# A nanobody against a Paenibacillus hexapeptide transferase

A methionine, flanked by a phenylalanine and a threonine, marks the patch of loops where this nanobody met its target, a hexapeptide-repeat transferase from Paenibacillus. All structures and outcomes here were computed by comparing predicted interfaces, and none was measured.

Target: MSESGTFIGNNNTIGHGAILHNCMIGNDNVIGMNAVVLDGTTIENENVIAAGSVITGNSKITNRQLVAGSPGQVKKELSGNSLWWVQESSKQYLKLVERYDNQYKYTSALKS

Starting nanobody: EVQLVESGGGLVQAGGSLRLSCVASGITISDSRLAWYRQPPGNERDWVATIRGGLAFYADSVKGRFTVSRDNAKNTLYLQMNSLEPEDTATYYCWDNNYKIWGQGTLVTVSS

Modelled complex:
Amino acid sequence: MSESGTFIGNNNTIGHGAILHNCMIGNDNVIGMNAVVLDGTTIENENVIAAGSVITGNSKITNRQLVAGSPGQVKKELSGNSLWWVQESSKQYLKLVERYDNQYKYTSALKS
Amino acid sequence: EVQLVESGGGLVQAGGSLRLSCVASGITISDSRLAWYRQPPGNERDWVATIRGGLAFYADSVKGRFTVSRDNAKNTLYLQMNSLEPEDTATYYCWDNNYKIWGQGTLVTVSS
């Protein structure tokens, strides 16, 4: 009988070590390794939460956003190949990480 | 005064539909995490559905039959109940998780 808690929709890719607490997450998102998503936050659809990010409580992340940092901030809207990858996330997770290599290296786990 | 007032309950035959309303006054529900619960006769209050932003989640027993929505202009939460069955008989309550308030409930009776 608890309405509080974490709700997670379909086709999400959730990286190792991610902490999702009392939040609502829609569909087709990528939640990076060791990211933290805190109470009251909603993450709608087709977003990328960069590895190691801390999404503070009651954040509202809509659709097709790249979010990074501690505290997490929207960095840009996803489009083109990055959006296609999010839509195909279960098949293409590794490819999205490699495409980020042009601007956002998958070094967050090494740095932390 | 802050309150939630449910309406739309009644007697309906199995297979029928009802739409419940929950009108909020004294608060604005547009940013709230809102939920419907139900209490079958002689049983505990069970979670039915939750909505916040563009996200909605449902208990397994009602998926595909019930739809939660809201109209921010009318400050009203809705529950559309289709393909009703006798097991759906209950008093239905709305809940605003941000303000921690319940409505008074509206009785739904589904006859075979």
């Amino acid at each position: 009988m608890s309405e509080s808690g974490t709700f997670i929709g379909n086709n999400n890719t959730i990286g190792h070590g991610a902490i999702l607490h009392n939040c609502m997450i829609g569909n087709d998102n990528v939640i990076g390794m060791n990211a933290v998503v805190l109470d009251g936050t909603t993450i709608e659809n087709e977003n990328v939460i960069a590895a190691g990010s801390v999404i503070t409580g009651n954040s509202k992340i809509t659709n097709r956003q790249l979010v990074a940092g501690s505290p997490g901030q929207v960095k840009k809207e996803l489009s083109g190949n990055s959006l296609w990858w999010v839509q195909e996330s279960s098949k293409q997770y590794l490819k999205l990480v490699e495409r980020y290599d042009n601007q956002y290296k998958y070094t967050s786990a090494l740095k932390s | 005064e802050v309150q939630l007032v449910e309406s739309g309950g009644g007697l309906v035959q199995a297979g029928g539909s009802l739409r419940l309303s929950c009108v909020a006054s004294g608060i604005t529900i547009s940013d709230s995490r809102l939920a419907w619960y139900r209490q079958p006769p002689g049983n505990e209050r069970d979670w039915v559905a939750t909505i916040r932003g563009g996200l909605a989640f449902y208990a397994d027993s009602v998926k595909g039959r019930f739809t939660v929505s809201r109209d921010n202009a009318k400050n009203t939460l809705y529950l559309q109940m289709n393909s009703l069955e006798p097991e759906d008989t209950a008093t239905y309550y709305c809940w605003d998780n941000n303000y921690k308030i319940w409505g008074q409930g509206t009785l739904v009776t589904v006859s075979s």

Numbering is sequential along each chain, with no antibody scheme. At the start, the binder's CDR2 gathered Thr50, Arg52, Leu55 and Phe57 around the target's Met24. From CDR1, Arg33 and Asp31 formed salt bridges to the target's Glu3 and Lys60, respectively.

## Trial 1: G53S

With G53S in CDR2, the nanobody was predicted to bind about as well as before. Gly53 had grazed the target's Glu44, whereas serine rested against Thr42. Elsewhere, framework Trp47 lost contact with the target's Glu3. The mutation was not kept.

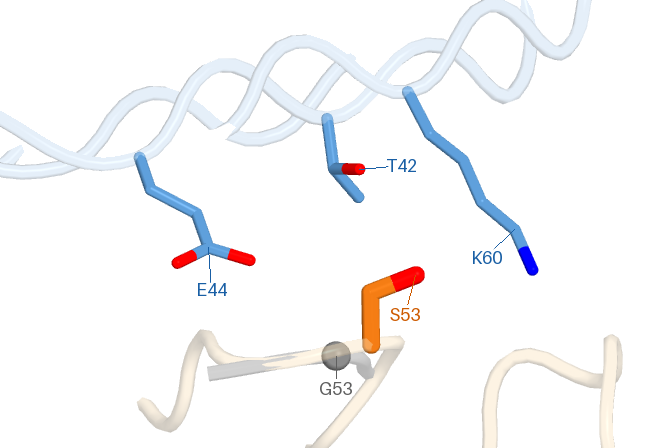
G53S near the target's Thr42, Glu44 and Lys60, with the old side chain gray, the new orange and target residues blue. Dashes in these pictures mark polar contacts in a single prediction; the text counts only contacts that most of the models share.

## Trial 2: N97E

N97E, in CDR3, was predicted to bind better and became the best design so far. Asparagine had lain against the target's Glu3, while glutamate lay against Ser4. A serine hydroxyl is a reasonable neighbor for a carboxylate, which may explain the gain.

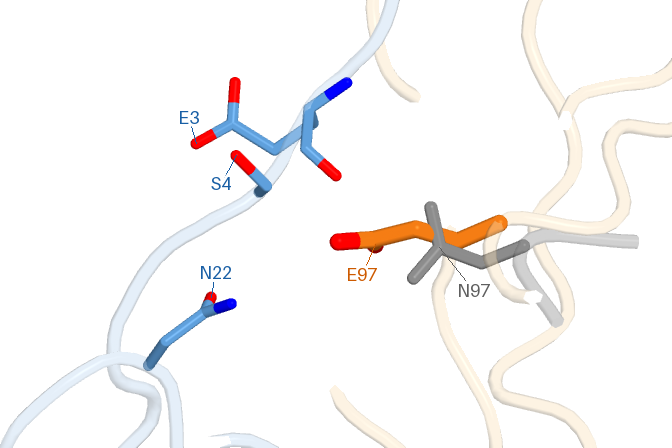
N97E with the target's Glu3, Ser4 and Asn22.

## Trial 3: R33W and T50N

R33W with T50N was predicted to bind worse. Arg33 had been hydrogen bonding to the backbone of the target's Gly5 and Asn22. Tryptophan spread across more of the surface but made neither bond, while Asn50 kept threonine's contacts with the target's Phe7 and Met24. The missing bonds were the likelier cause, though the mutations were not separated.

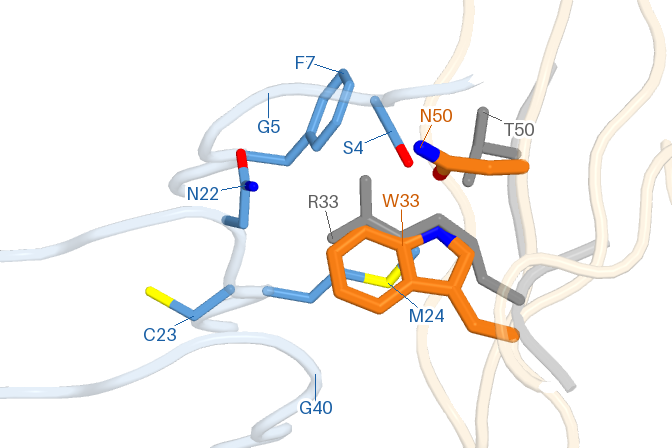
R33W and T50N with the target's Gly5, Phe7, Asn22 and Met24.

## Trial 4: E97M

Predicted binding worsened with E97M. Methionine gave up the contact with the target's Ser4 and only brushed Glu3 and Asn22, suggesting that a greasy side chain had little to gain in this polar corner. The binder's Arg52 also shifted, gaining a hydrogen bond to the target's Thr42 but losing one to Asn58, along with some packing.

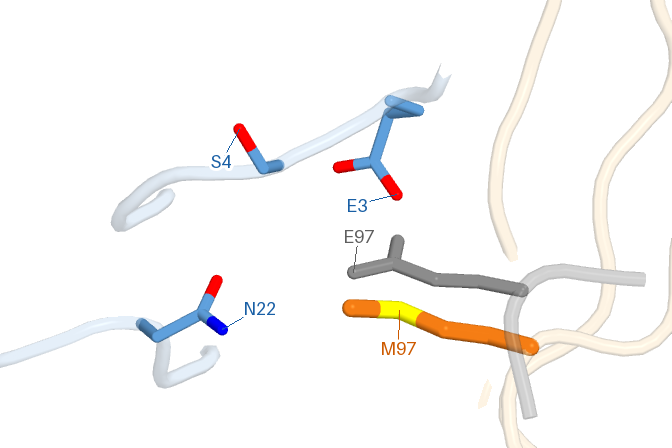
E97M beside the target's Glu3, Ser4 and Asn22.

## Trial 5: F57V and E97L

The pair F57V and E97L was predicted to bind far worse, with no reliable pose. Phe57 in CDR2 had covered the target's Phe7, Ile8, Gly9 and Met24. Valine was probably too short to span that patch, but the polar side chain at binder position 97 was removed too.

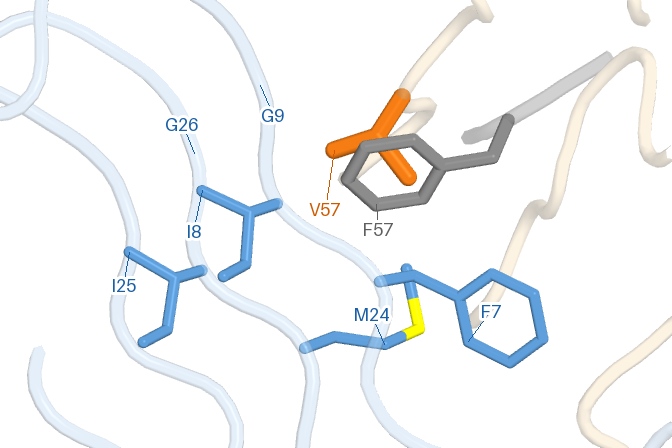
F57V with the target's Phe7, Ile8, Gly9 and Met24.

## Trial 6: R52F, L55F and F57L

Combining R52F, L55F and F57L made predicted binding far worse, and the nanobody could not be placed with confidence. All three original side chains had touched the target's Met24, and Arg52 had also hydrogen bonded to its Gly40 backbone and Asn58. The replacements were all hydrophobic, so greasiness alone was apparently not enough.

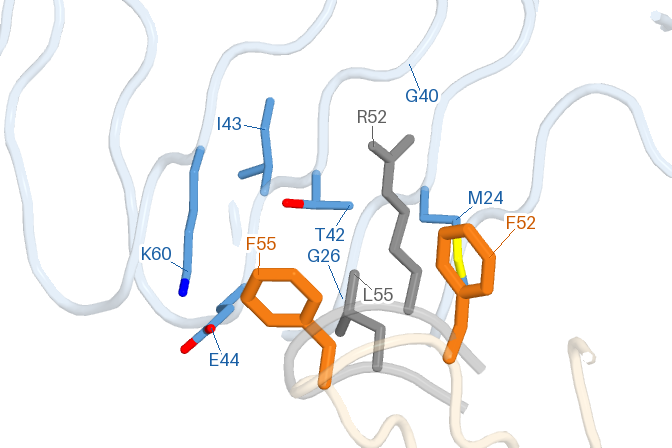
L55F and R52F around the target's Met24, Gly40, Thr42 and Glu44.

## Trial 7: R33L, G54R and E97R

The variant carrying R33L, G54R and E97R was predicted to bind far worse. Leucine could not supply Arg33's hydrogen bonds, one new arginine replaced a glycine whose backbone bonded to the target's Glu44, and the other reversed the charge beside its Ser4. Without a trustworthy pose, the cause remained open.

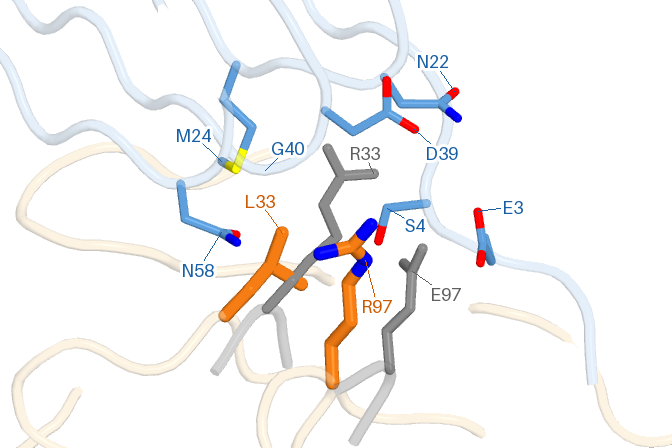
R33L and E97R near the target's Glu3, Ser4, Asn22 and Met24.

## Trial 8: R52Q, L55F and E97L

R52Q, L55F and E97L together were predicted to bind far worse, leaving no settled pose. Leu55 had fitted along the target's Met24, Ile25, Gly26, Thr42 and Glu44, where a rigid ring may have been awkward. Binder positions 52 and 97 lost their charges as well, so no one mutation could be blamed.

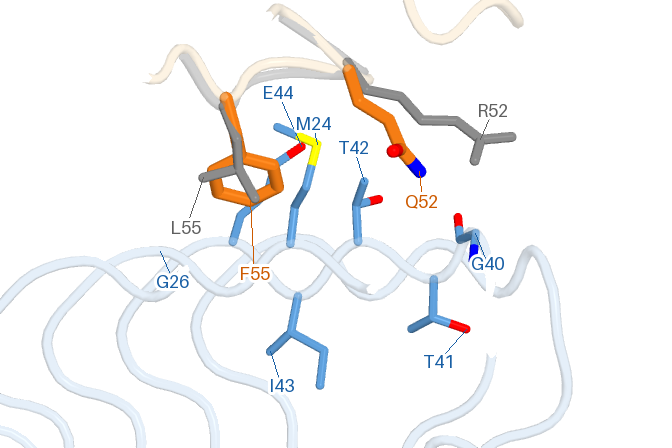
L55F and R52Q laid onto the earlier design's pose, near the target's Met24, Thr42 and Glu44.

## Trial 9: R52Y and G54H

The nanobody was predicted to bind worse with R52Y and G54H. Tyr52 still lay on the target's Met24 and Thr42 but lacked arginine's hydrogen bonds, and His54 touched Glu44 without glycine's backbone bond. The binder's Asp31 also lost its salt bridge, and Thr50 and Leu55 lost some packing. Two rings may have unseated the loop.

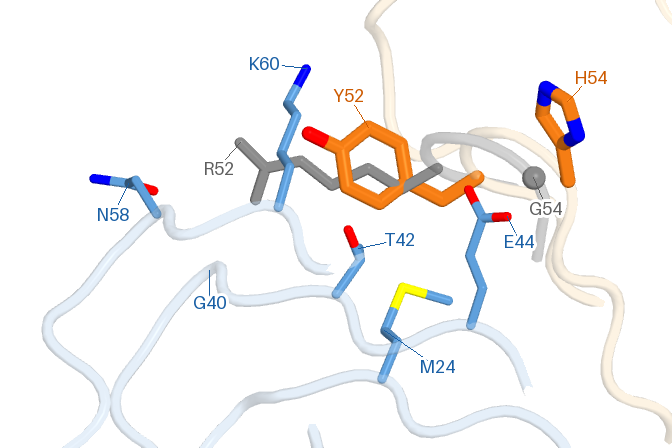
R52Y and G54H with the target's Met24, Thr42, Glu44 and Lys60.

## Trial 10: R52K, G54A and E97S

R52K, G54A and E97S left predicted binding essentially unchanged and were not kept. Lys52 preserved the packing on the target's Met24 and Thr42 and the bond to its Gly40 backbone. Ala54 touched the target's Glu44 without a hydrogen bond, and Ser97 only skimmed Glu3. In this combination, neither Gly54 nor Glu97 was indispensable.

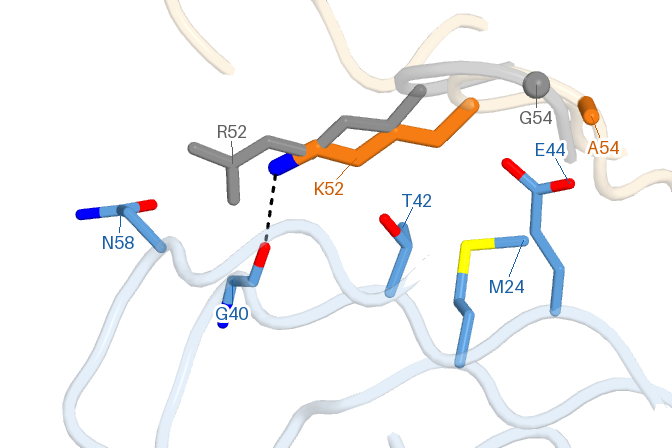
R52K and G54A with the target's Met24, Gly40, Thr42 and Glu44.

## Trial 11: F57H

F57H alone was predicted to bind far worse, and no dependable pose emerged. Histidine kept a ring, but a smaller and more polar one. The patch formed by the target's Phe7, Ile8, Gly9 and Met24 seemed to need phenylalanine's broad nonpolar face.

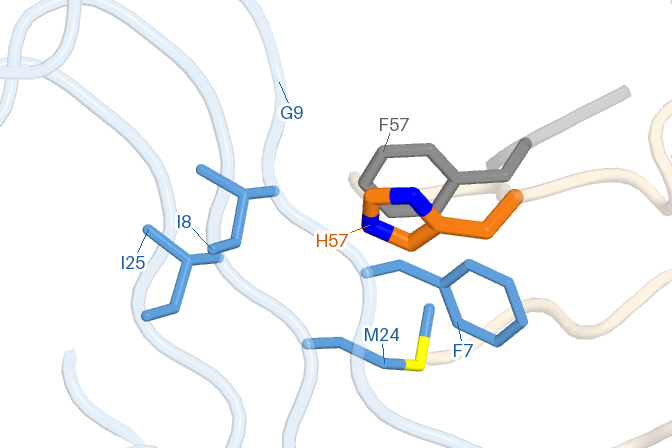
F57H at the target's Phe7, Ile8, Gly9 and Met24.

## Trial 12: D31Y, T50Q and E97R

With D31Y, T50Q and E97R, predicted binding was far worse. The mutations removed the acid paired with the target's Lys60, lengthened a side chain beside its Phe7 and Met24, and placed a positive charge near its Ser4. The pose was too uncertain to show which mattered.

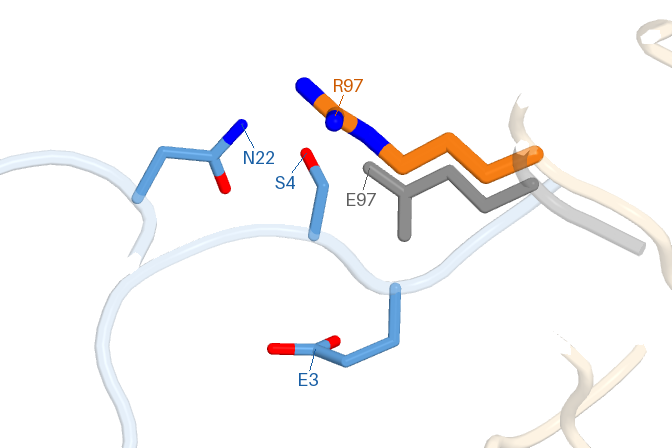
E97R laid onto the earlier design's pose, near the target's Glu3, Ser4 and Asn22.

## Trial 13: R52Q and G53N

R52Q with G53N was predicted to bind better, and both joined Glu97 in the best design so far. Gln52 stayed on the target's Met24 and Thr42 while giving up arginine's hydrogen bonds. Asn53 reached where glycine could not, hydrogen bonding to the target's Thr42 and lying against Lys60. Removing a positive charge near that lysine may also have helped, although neither mutation was tested alone.

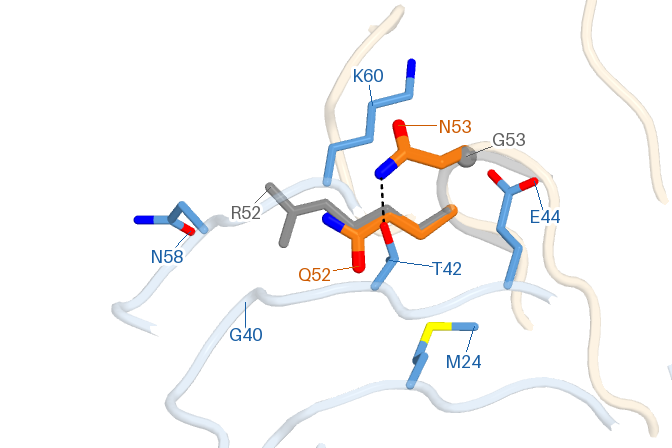
R52Q and G53N with the target's Met24, Thr42 and Lys60.

## Trial 14: N53L and Y58R

N53L plus Y58R was predicted to bind worse. Leucine still touched the target's Thr42 and Lys60 but could not hydrogen bond to the threonine. Binder position 58 made no lasting contact either way, and framework Tyr37 picked up the target's Met1. The lost bond was a plausible cause, though Arg58 could have acted indirectly.

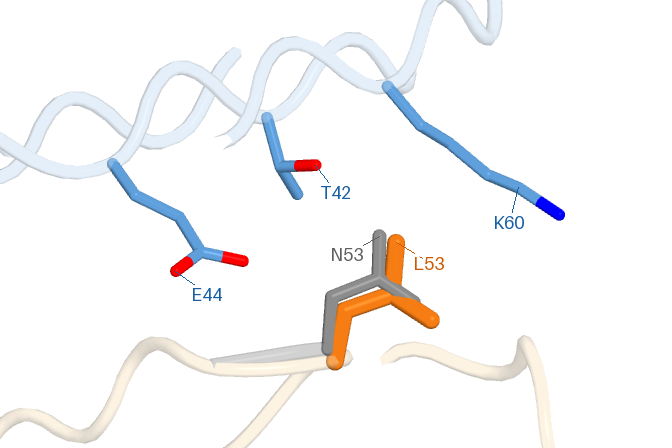
N53L beside the target's Thr42, Glu44 and Lys60.

## Trial 15: N53P and F57P

Predicted binding was far worse with N53P and F57P, which yielded no credible pose. Prolines could supply neither the hydrogen bond to the target's Thr42 nor the aromatic cover over its Phe7 and Met24, and they may also have distorted CDR2.

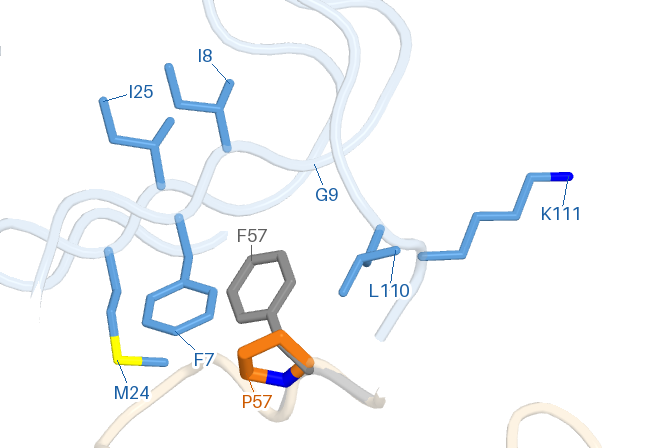
F57P laid onto the earlier design's pose, near the target's Phe7, Ile8, Gly9 and Met24.

## Trial 16: T50N, N53H and A56H

T50N, N53H and A56H were predicted to bind better, and all three were carried forward. His53 retained the hydrogen bond to the target's Thr42 and the contact with Lys60. Asn50 touched the target's Phe7 and Met24 more lightly than threonine had, and His56 just reached Met24, where alanine had made no regular contact. These small changes did not clearly explain the gain.

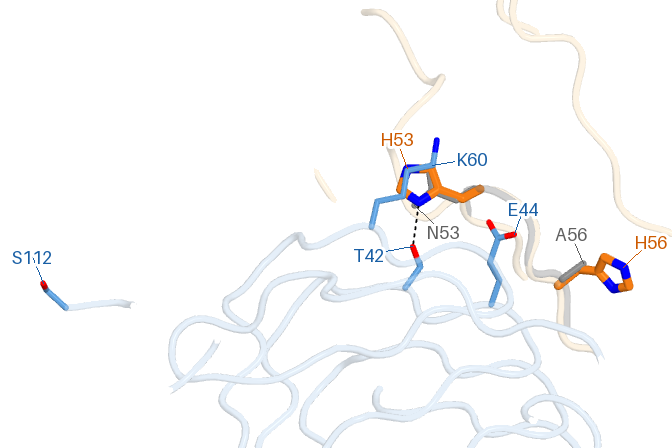
N53H and A56H with the target's Thr42, Glu44 and Lys60.

## Trial 17: R33E

On its own, R33E was predicted to bind far worse, with no convincing pose. Arg33 had been hydrogen bonding to the target's Ser4 and to the backbone of Gly5 and Asn22, while resting on Met24. Glutamate cannot donate such bonds, and the target's nearby Glu3 may have repelled it.

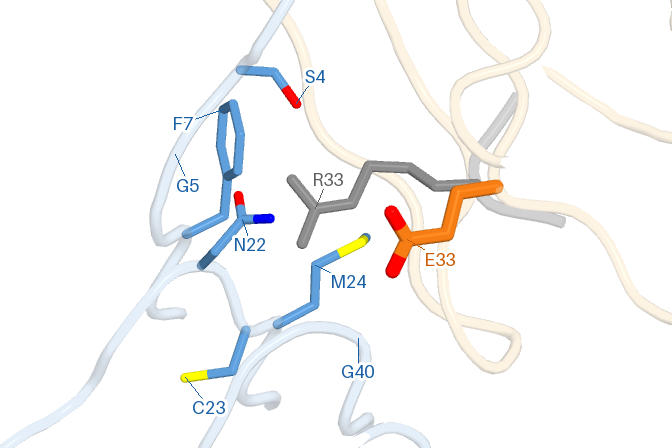
R33E laid onto the earlier design's pose, near the target's Ser4, Gly5, Asn22 and Met24.

## Trial 18: R33I and F57W

The combination of R33I and F57W was predicted to bind far worse and could not be reliably positioned. Isoleucine had no side-chain donors to replace arginine's, and tryptophan may have been too large beside the target's Phe7 and Met24. Their effects could not be separated.

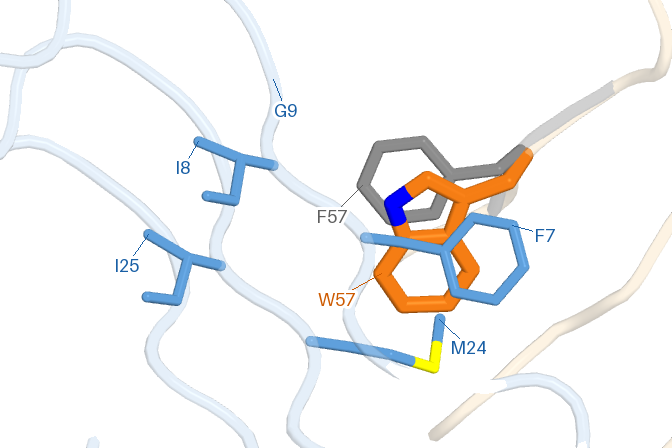
F57W laid onto the earlier design's pose, near the target's Phe7, Ile8, Gly9 and Met24.

## The final design

The best design overall came from trial 16 and differed from the start by T50N, R52Q, G53H, A56H and N97E. It was predicted to bind far better than the starting nanobody, with a confidently modelled interface.

Final nanobody: EVQLVESGGGLVQAGGSLRLSCVASGITISDSRLAWYRQPPGNERDWVANIQHGLHFYADSVKGRFTVSRDNAKNTLYLQMNSLEPEDTATYYCWDENYKIWGQGTLVTVSS

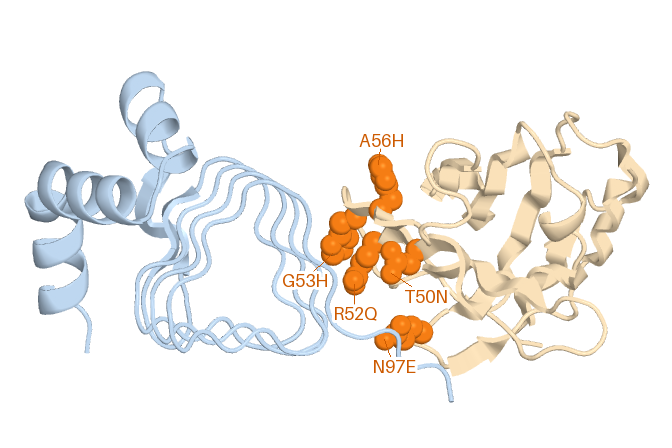
The final complex, with the target pale blue, the binder pale orange and side chains that differ from the start as orange spheres.

## What this target wants

The predictions favored nonpolar cover over the target's Phe7 and Met24, bordered by hydrogen bonds. The clearest preferences were the binder's Phe57 on that patch and Arg33 donating bonds to the target's Ser4 and nearby backbone. Every variant replacing either was predicted to bind worse. Leu55 completed the cover, though it was never changed alone.

At the edges, the predictions favored a flexible polar side chain at binder position 52, asparagine or histidine at 53 to bond with the target's Thr42, and a small residue at 54. Glutamate suited 97, where it finally hydrogen bonded to the target's Ser4. They argued against an acid at 33, histidine at 57 and methionine at 97 and, less firmly because these came only in combinations, against rings at 52, 54 or 55, leucine or arginine at 97, and prolines in CDR2.